User: The target is a DUF2059 domain-containing protein from Azohydromonas.

Target sequence: MWKSIALAAALAVAGSAHAQTKSELVQKAVQLQLQGAEGVGRAIALQTANQLLQAVIPALQAAPADKREAAAKDIQAEVRKFHDEIEPTLRKRAAELAPSTLGAILDSRFSEDELKTIIAWMESPVSKKFEQATPEMQQALTQKLVTETKSTVDPRIKTLEGKIRKRLETAGVSLPPSASAPKK

Starting minibinder: SVLVELARILARGGPEELDRVLRLARRLQEEGSDPGAVPLVTFVAMNPEARRKLREVARALREAGRSDFEIAERVRRLARALQERYFSR

Modelled complex:
């Protein structure tokens, strides 16, 4: 009886401390990801704006040619205003939802030791330096790749353009002559 | 590629530039073959300042002898940056 009560109290304390420790690691990992969570909100706001702009293209094509530029500019300005109205809400709500969404997955997918490793990386100065370097690395790789493969890719682009043109003409699309079209 | 076509339309310029970019954007929507390009071409169609900046870059790169593939990748990167700035300020 006395030993059973003491054991139950020890298990409750150990369980509470264990749950608190992993729960604390999950909360910390979520806090370190809050800017990323806000990024999700920003991405959705932009995606919604892009979908609205795409939806009006047929109407713009039907507009009188002399009014089309002004209509396009005005519509994009209205969509930007809409974006600016929803973006703060989506960004803020994404951060508010991060504990119950990202946190639940972090808790279910990773052990306590794995969470410590993840947090140590995210807090490290070298992870920040690596994140900052990533766009530069991608740009350098892309530039060199494009330069070194242009002799392969450029002729295939021209061949493909000719094939596409032929398919469109067969389907009844009238196309103006193209200076870049392959002969034959 | 779509971005090669966009770069060529922009380098040409002229009073039909908007109409040509809109036709390109519409074709992309209907084909569905490059969904990542649709938002960029649509943004460029509807933003005269973006078209002006991309035209200058496309013309400068062509005059410098850059290939269509190189120009297309530069146009993609700049269009993406311009769109992000327009919506992020």
């Amino acid at each position: 009886m006395w030993k059973s009560i003491a054991l139950a109290a020890a298990l409750a304390v150990a369980g509470s401390a264990h749950a608190q420790t992993k729960s604390e690691l999950v909360q910390k990992a979520v806090q370190l990801q809050l800017q990323g969570a806000e990024g999700v909100g920003r991405a959705i706001a932009l995606q919604t704006a892009n979908q609205l702009l795409q939806a009006v293209i047929p109407a713009l094509q039907a507009a009188p040619a002399d009014k089309r530029e002004a209509a396009a500019k005005d519509i994009q300005a209205e969509v930007r205003k809409f974006h600016d109205e929803i973006e703060p809400t989506l960004r803020k709500r994404a951060a508010e939802l991060a504990p119950s969404t990202l946190g639940a997955i972090l808790d279910s997918r990773f052990s306590e030791d794995e969470l410590k490793t993840i947090i140590a990386w995210m807090e490290s100065p070298v992870s920040k330096k690596f994140e900052q370097a990533t766009p530069e690395m991608q740009q350098a790789l892309t530039q060199k790749l494009v330069t070194e493969t242009k002799s392969t890719v450029d002729p295939r682009i021209k061949t493909l353009e000719g094939k596409i043109r032929k398919r469109l003409e067969t389907a009844g699309v009238s196309l103006p002559p193209s200076a870049s079209a392959p002969k034959k | 590629s779509v971005l090669v076509e966009l770069a060529r339309i922009l380098a040409r310029g002229g009073p039909e530039e908007l109409d040509r970019v809109l036709r390109l954007a519409r074709r992309l929507q209907e084909e569905g073959s490059d969904p990542g390009a649709v938002p960029l071409v649509t943004f460029v169609a509807m933003n005269p300042e973006a078209r002006r900046k991309l035209r200058e870059v496309a013309r400068a790169l062509r005059e410098a002898g850059r290939s269509d593939f190189e120009i297309a990748e530069r146009v993609r990167r700049l269009a993406r940056a311009l769109q992000e700035r327009y919506f992020s300020r």

Every structure and outcome here comes from prediction rather than measurement. What happens on changing the binder's phenylalanine 87 to threonine?

Model: The design ranks worse, so the starting sequence remains the parent. Phe87, in helix 5, rests against the target's Leu46, Ala49, Arg80 and His83. With threonine, no reliable binding arrangement emerges. A small polar side chain probably cannot fill this partly hydrophobic site.

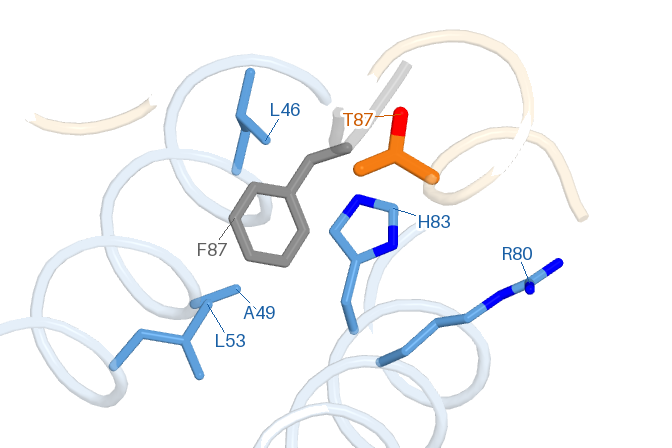
Phenylalanine 87 to threonine, with the old side chain gray, the new one orange, and target residues Leu46, Ala49, Leu53, Arg80 and His83 blue. Dashes in these pictures mark polar contacts in a single prediction; the discussion ignores those that don't recur across predictions.

User: What about threonine 42 to alanine?

Model: The predicted effect is negative, and the parent stays. Thr42, in helix 3, touches the target's Leu53, Gln54 and Ile57, whereas alanine reaches only Gln54. The binder's Arg26 also loses Ile57. Reduced packing on those hydrophobic residues is the likely cost.

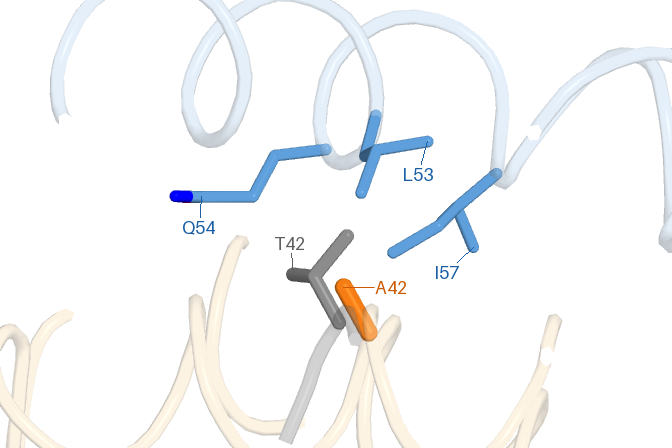
Threonine 42 to alanine, beside target Leu53, Gln54 and Ile57.

User: How does arginine 51 to histidine fare?

Model: It ranks far worse and is discarded. Arg51, in helix 4, forms a salt bridge with the target's Glu69, and the histidine variant cannot be placed with confidence. Histidine is shorter and mostly uncharged, so it presumably cannot maintain that pairing.

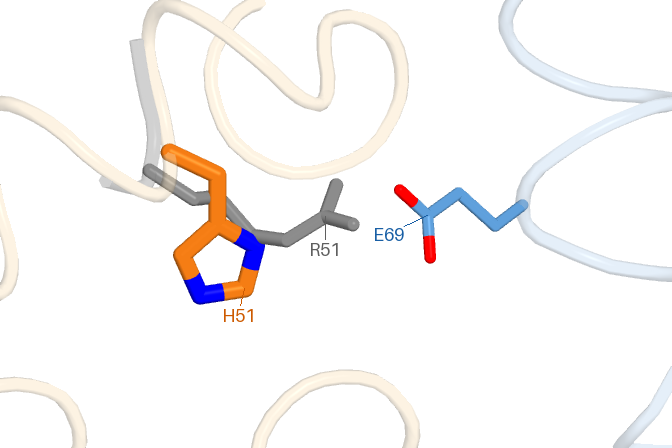
Arginine 51 to histidine, with target Glu69.

User: And proline 48 to glutamate, in the same helix?

Model: This mutation is predicted to strengthen binding, and the design becomes the parent. Proline lies against the target's Lys73, while glutamate lies against Glu69 despite their shared negative charge. Elsewhere, binder Met46 gains target Ile75, and binder Arg26 loses target Ile57. The contacts do not clearly explain the gain, though replacing proline may let this region settle differently.

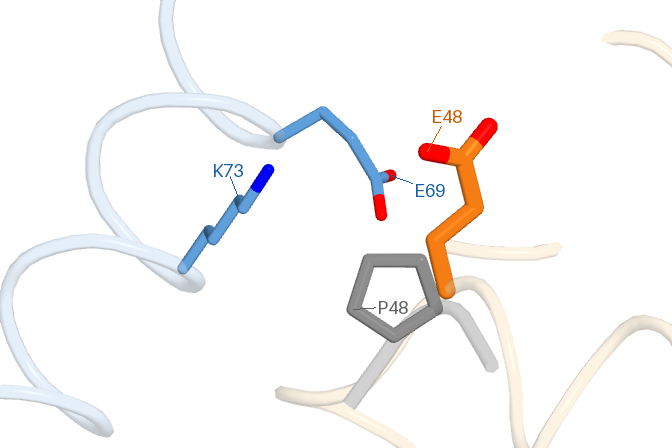
Proline 48 to glutamate, near target Glu69 and Lys73.

User: What does phenylalanine 69 to methionine do?

Model: It ranks about the same, so the parent is kept. Phe69, in helix 5, contacts the target's Val146, Lys150 and Val153, and has a backbone hydrogen bond to Asp154. Methionine finds no consistent partner, and the binder shifts. Its Arg8 leaves both a salt bridge with target Glu161 and a like-charge approach to Lys158, while its Ser67 leaves target Lys150. Why these losses cost so little is unclear.

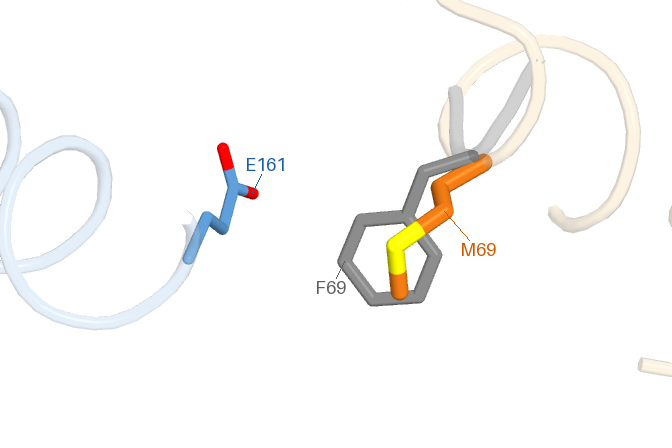
Phenylalanine 69 to methionine, with the old binder overlaid on the new pose and target Glu161 drawn.

User: Suppose a round combines leucine 22 to valine with tyrosine 86 to aspartate.

Model: The predicted effect is strongly negative, and neither is kept. Leu22, in helix 2, nestles against the target's Ile57, Leu60 and Gln61. Tyr86, in helix 5, lies along target Gln76 and Arg80, with a backbone hydrogen bond to the latter. The double mutant has no dependable placement. Both side chains shrink and one gains a charge, which could spoil the packing, but their effects cannot be separated.

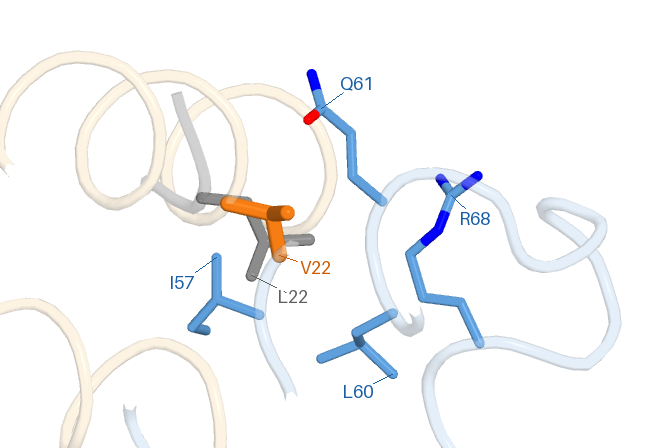
Leucine 22 to valine, with target Ile57, Leu60, Gln61 and Arg68.

User: What about arginine 51 to asparagine together with arginine 89 to lysine?

Model: That pair ranks far worse, leaving the parent in place. Before the change, Arg51 pairs with target Glu69, and Arg89, at the binder's tail, sits near the similarly charged target Arg80. Afterward, the predicted complex is too uncertain to read. Losing the Glu69 salt bridge would fit the histidine result, although this round isolates neither mutation.

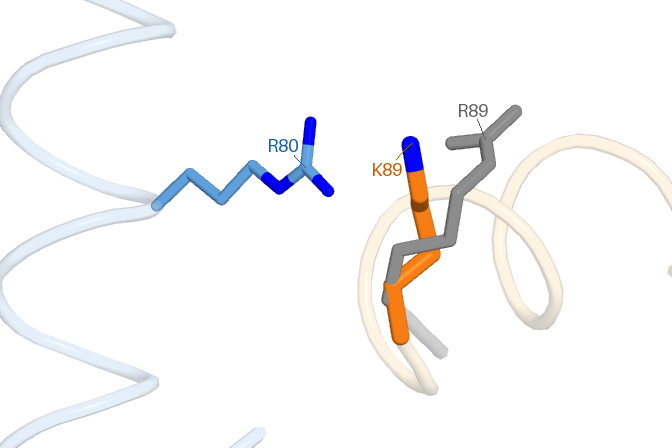
Arginine 89 to lysine, near target Arg80.

User: How does aspartate 19 to lysine compare?

Model: The predicted effect is neutral, and aspartate stays. Asp19, in helix 2, makes a salt bridge with the target's Arg68, which lysine only grazes. Meanwhile, binder Ala25 picks up target Ile57. Either the bridge contributes little or the new packing offsets its loss.

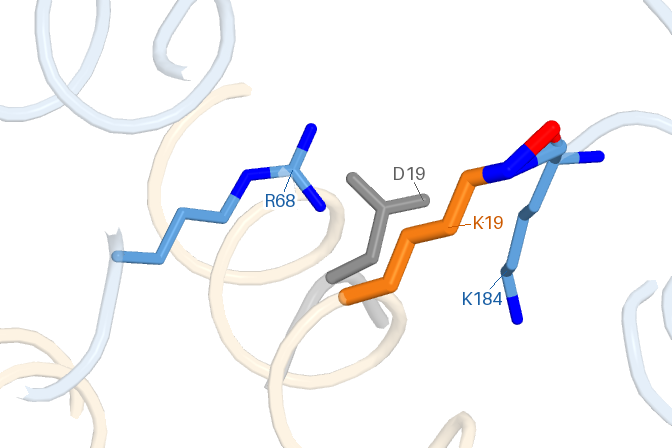
Aspartate 19 to lysine, with target Arg68 and Lys184.

User: And proline 39 to alanine?

Model: It ranks better and is carried forward in the new parent. Both residues touch the target's Asn50 from helix 3, while binder Arg26 regains target Ile57. Alanine generally suits a helix better than proline, so the benefit may come from backbone geometry.

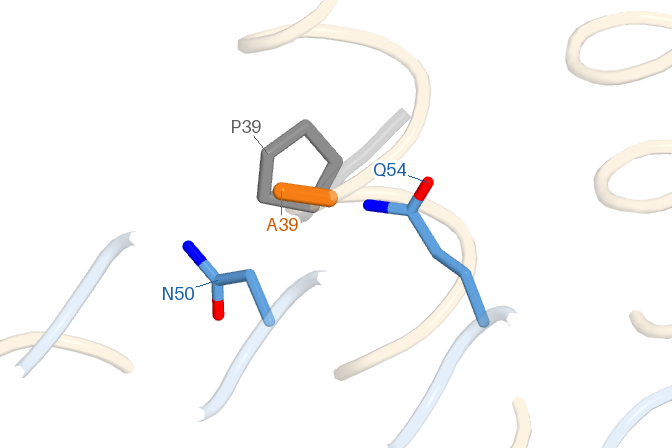
Proline 39 to alanine, beside target Asn50 and Gln54.

User: What comes of leucine 82 to tyrosine?

Model: The ranking is essentially unchanged, and the parent keeps leucine. Neither side chain at this helix 5 position makes lasting contact with the target, which probably explains the indifference.

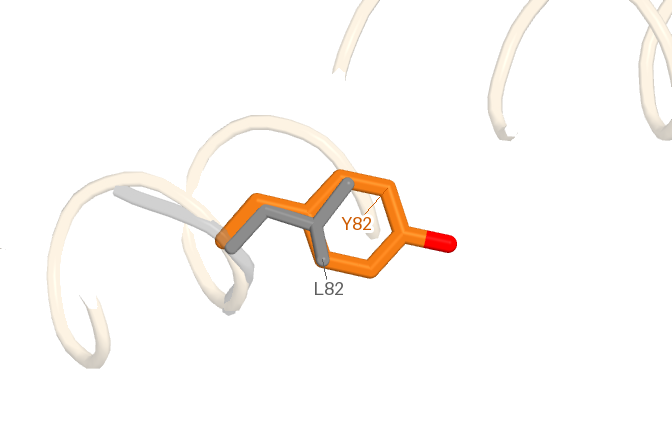
Leucine 82 to tyrosine, with no target residue close enough to draw.

User: What about glutamate 48 to arginine?

Model: Predicted binding stays about level, so Glu48 remains. Arginine still leans on the target's Glu69 and turns a like-charge pairing into a salt bridge. However, binder Arg26 loses target Pro58, and binder Met46 loses target Gln76. Since opposite charges fare alike here, the earlier gain may owe more to removing proline, or to a longer side chain, than to charge.

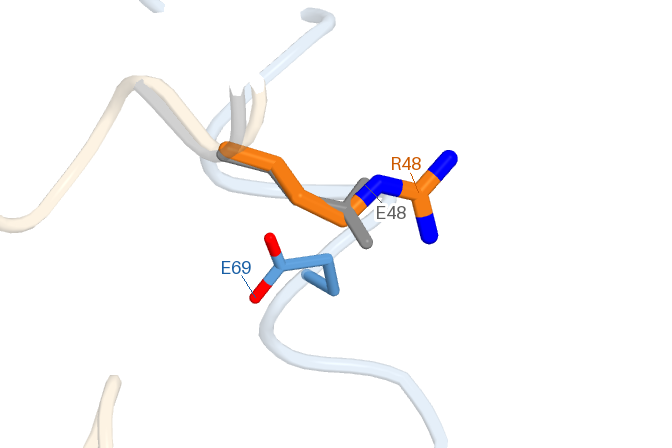
Glutamate 48 to arginine, with target Glu69.

User: How does glutamine 29 to methionine do?

Model: It ranks roughly even with the parent and is not adopted. Gln29, in helix 2, hydrogen-bonds to the backbone of the target's Gln54, while methionine simply rests against that residue. One interaction seems to substitute for the other.

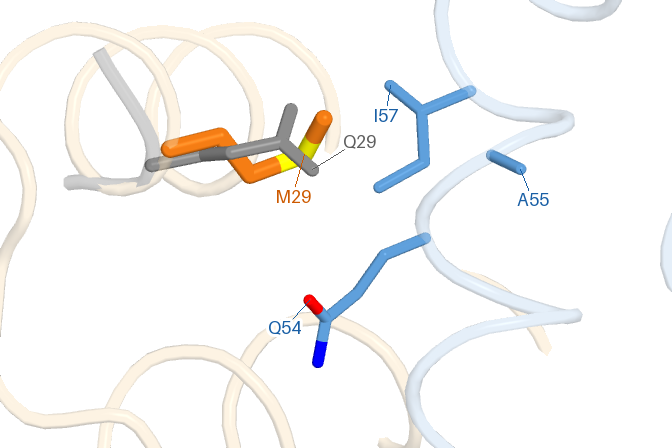
Glutamine 29 to methionine, near target Gln54, Ala55 and Ile57.

User: And tyrosine 86 to phenylalanine?

Model: There is no appreciable predicted effect, and tyrosine stays. Phenylalanine preserves the packing against the target's Gln76 and Arg80, plus the backbone hydrogen bond to Arg80. Tyrosine's hydrogen bond to the Gln76 backbone disappears, as does binder Met46's contact with Gln76. The hydroxyl therefore looks dispensable when the ring remains.

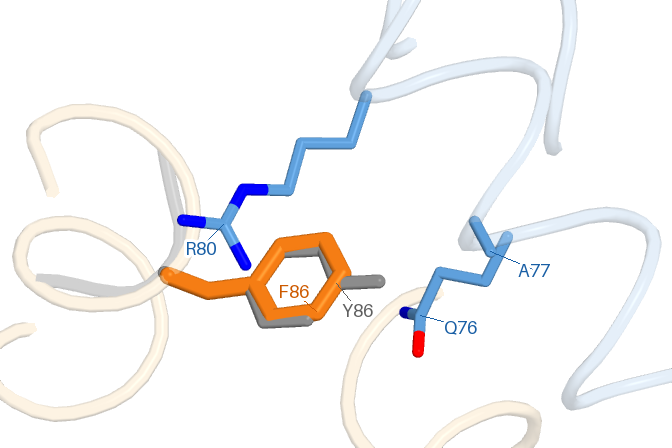
Tyrosine 86 to phenylalanine, beside target Gln76, Ala77 and Arg80.

User: What happens with arginine 26 to tyrosine plus phenylalanine 87 to arginine?

Model: Together they are predicted to weaken binding greatly, and both are dropped. In helix 2, Tyr26 keeps the target's Ile57 and Pro58 but loses arginine's packing and hydrogen bond with Gln61. Arg87 retains target Leu46 but gives up Ala49, Arg80 and His83. The binder's Val4, Arg8 and Gln29 also lose interactions with target Ile157, Glu161 and Gln54, respectively, though its Arg89 gains a backbone hydrogen bond to Arg80. Removing the Phe87 ring is a plausible cause, given the threonine result, but Tyr26 may share the blame.

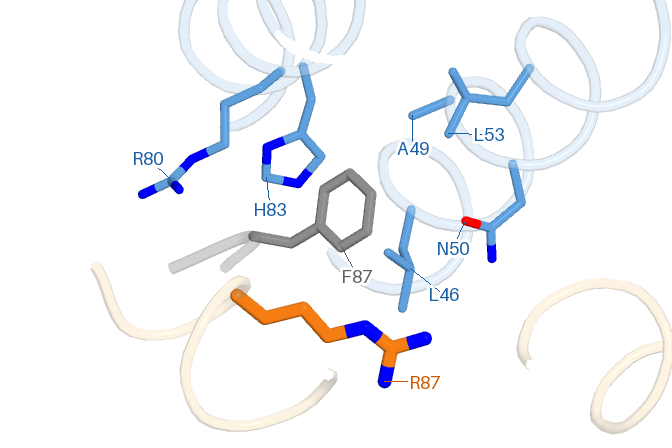
Phenylalanine 87 to arginine, with target Leu46, Ala49, Asn50, Leu53, Arg80 and His83.

User: What about leucine 18 to methionine with methionine 46 to phenylalanine?

Model: The predicted effect is positive, and both enter the parent. In helix 2, Met18 keeps leucine's contacts with the target's Arg68 and Glu69 and adds Leu60. In helix 3, Phe46 keeps target Leu53, Leu60, Ala72, Ile75 and Gln76 and adds Val56 and Ile57. Binder Gln29 loses its hydrogen bond to target Gln54, and binder Thr42 loses Ile57. Fuller coverage of this hydrophobic patch probably outweighs those losses, though neither mutation can be credited alone.

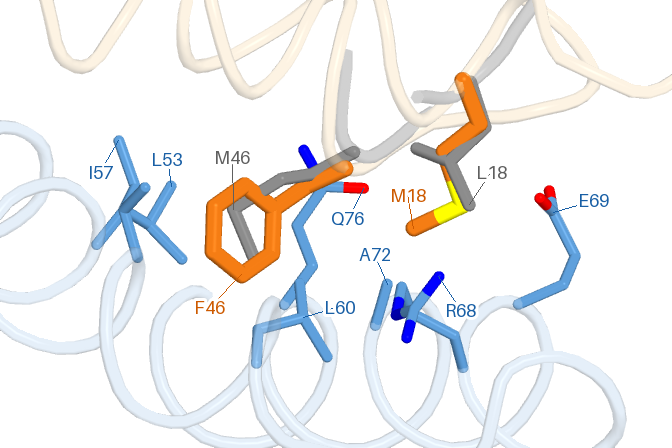
Methionine 46 to phenylalanine and leucine 18 to methionine, among target Leu53, Ile57, Leu60, Arg68, Glu69, Ala72 and Gln76.

User: Which design is best overall?

Model: That newest parent, which ranks far better than the start and has a confidently predicted interface. It carries leucine 18 to methionine, proline 39 to alanine, methionine 46 to phenylalanine and proline 48 to glutamate.

Final sequence: SVLVELARILARGGPEEMDRVLRLARRLQEEGSDPGAVALVTFVAFNEEARRKLREVARALREAGRSDFEIAERVRRLARALQERYFSR

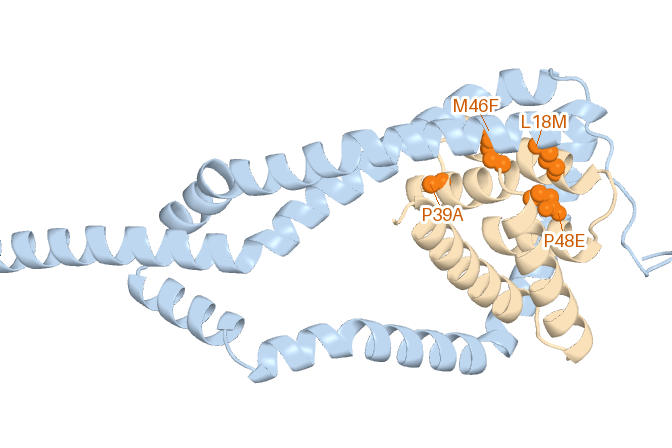
The whole final complex, with the target pale blue, the binder pale orange and side chains that differ from the start as orange spheres.

User: So what does this target want from a binder?

Model: The predictions favor large hydrophobic side chains at two sites: binder Phe87 against the target's Leu46, Ala49, Arg80 and His83, and binder Phe46, with Met18 and Leu22, over the patch around Leu53, Ile57 and Leu60. They also favor a long, positive side chain at binder position 51 to meet target Glu69, threonine over alanine at 42, alanine at 39, and glutamate or arginine at 48. Either tyrosine or phenylalanine serves at 86, while the substitutions tried at 19, 29, 69 and 82 make little difference.

The predictions argue against proline at 39 or 48, a shorter neutral residue at 51, and a small polar one at 87. A charge at 87, or shrinking 22 and 86, also looks risky, though that evidence comes only from paired mutations.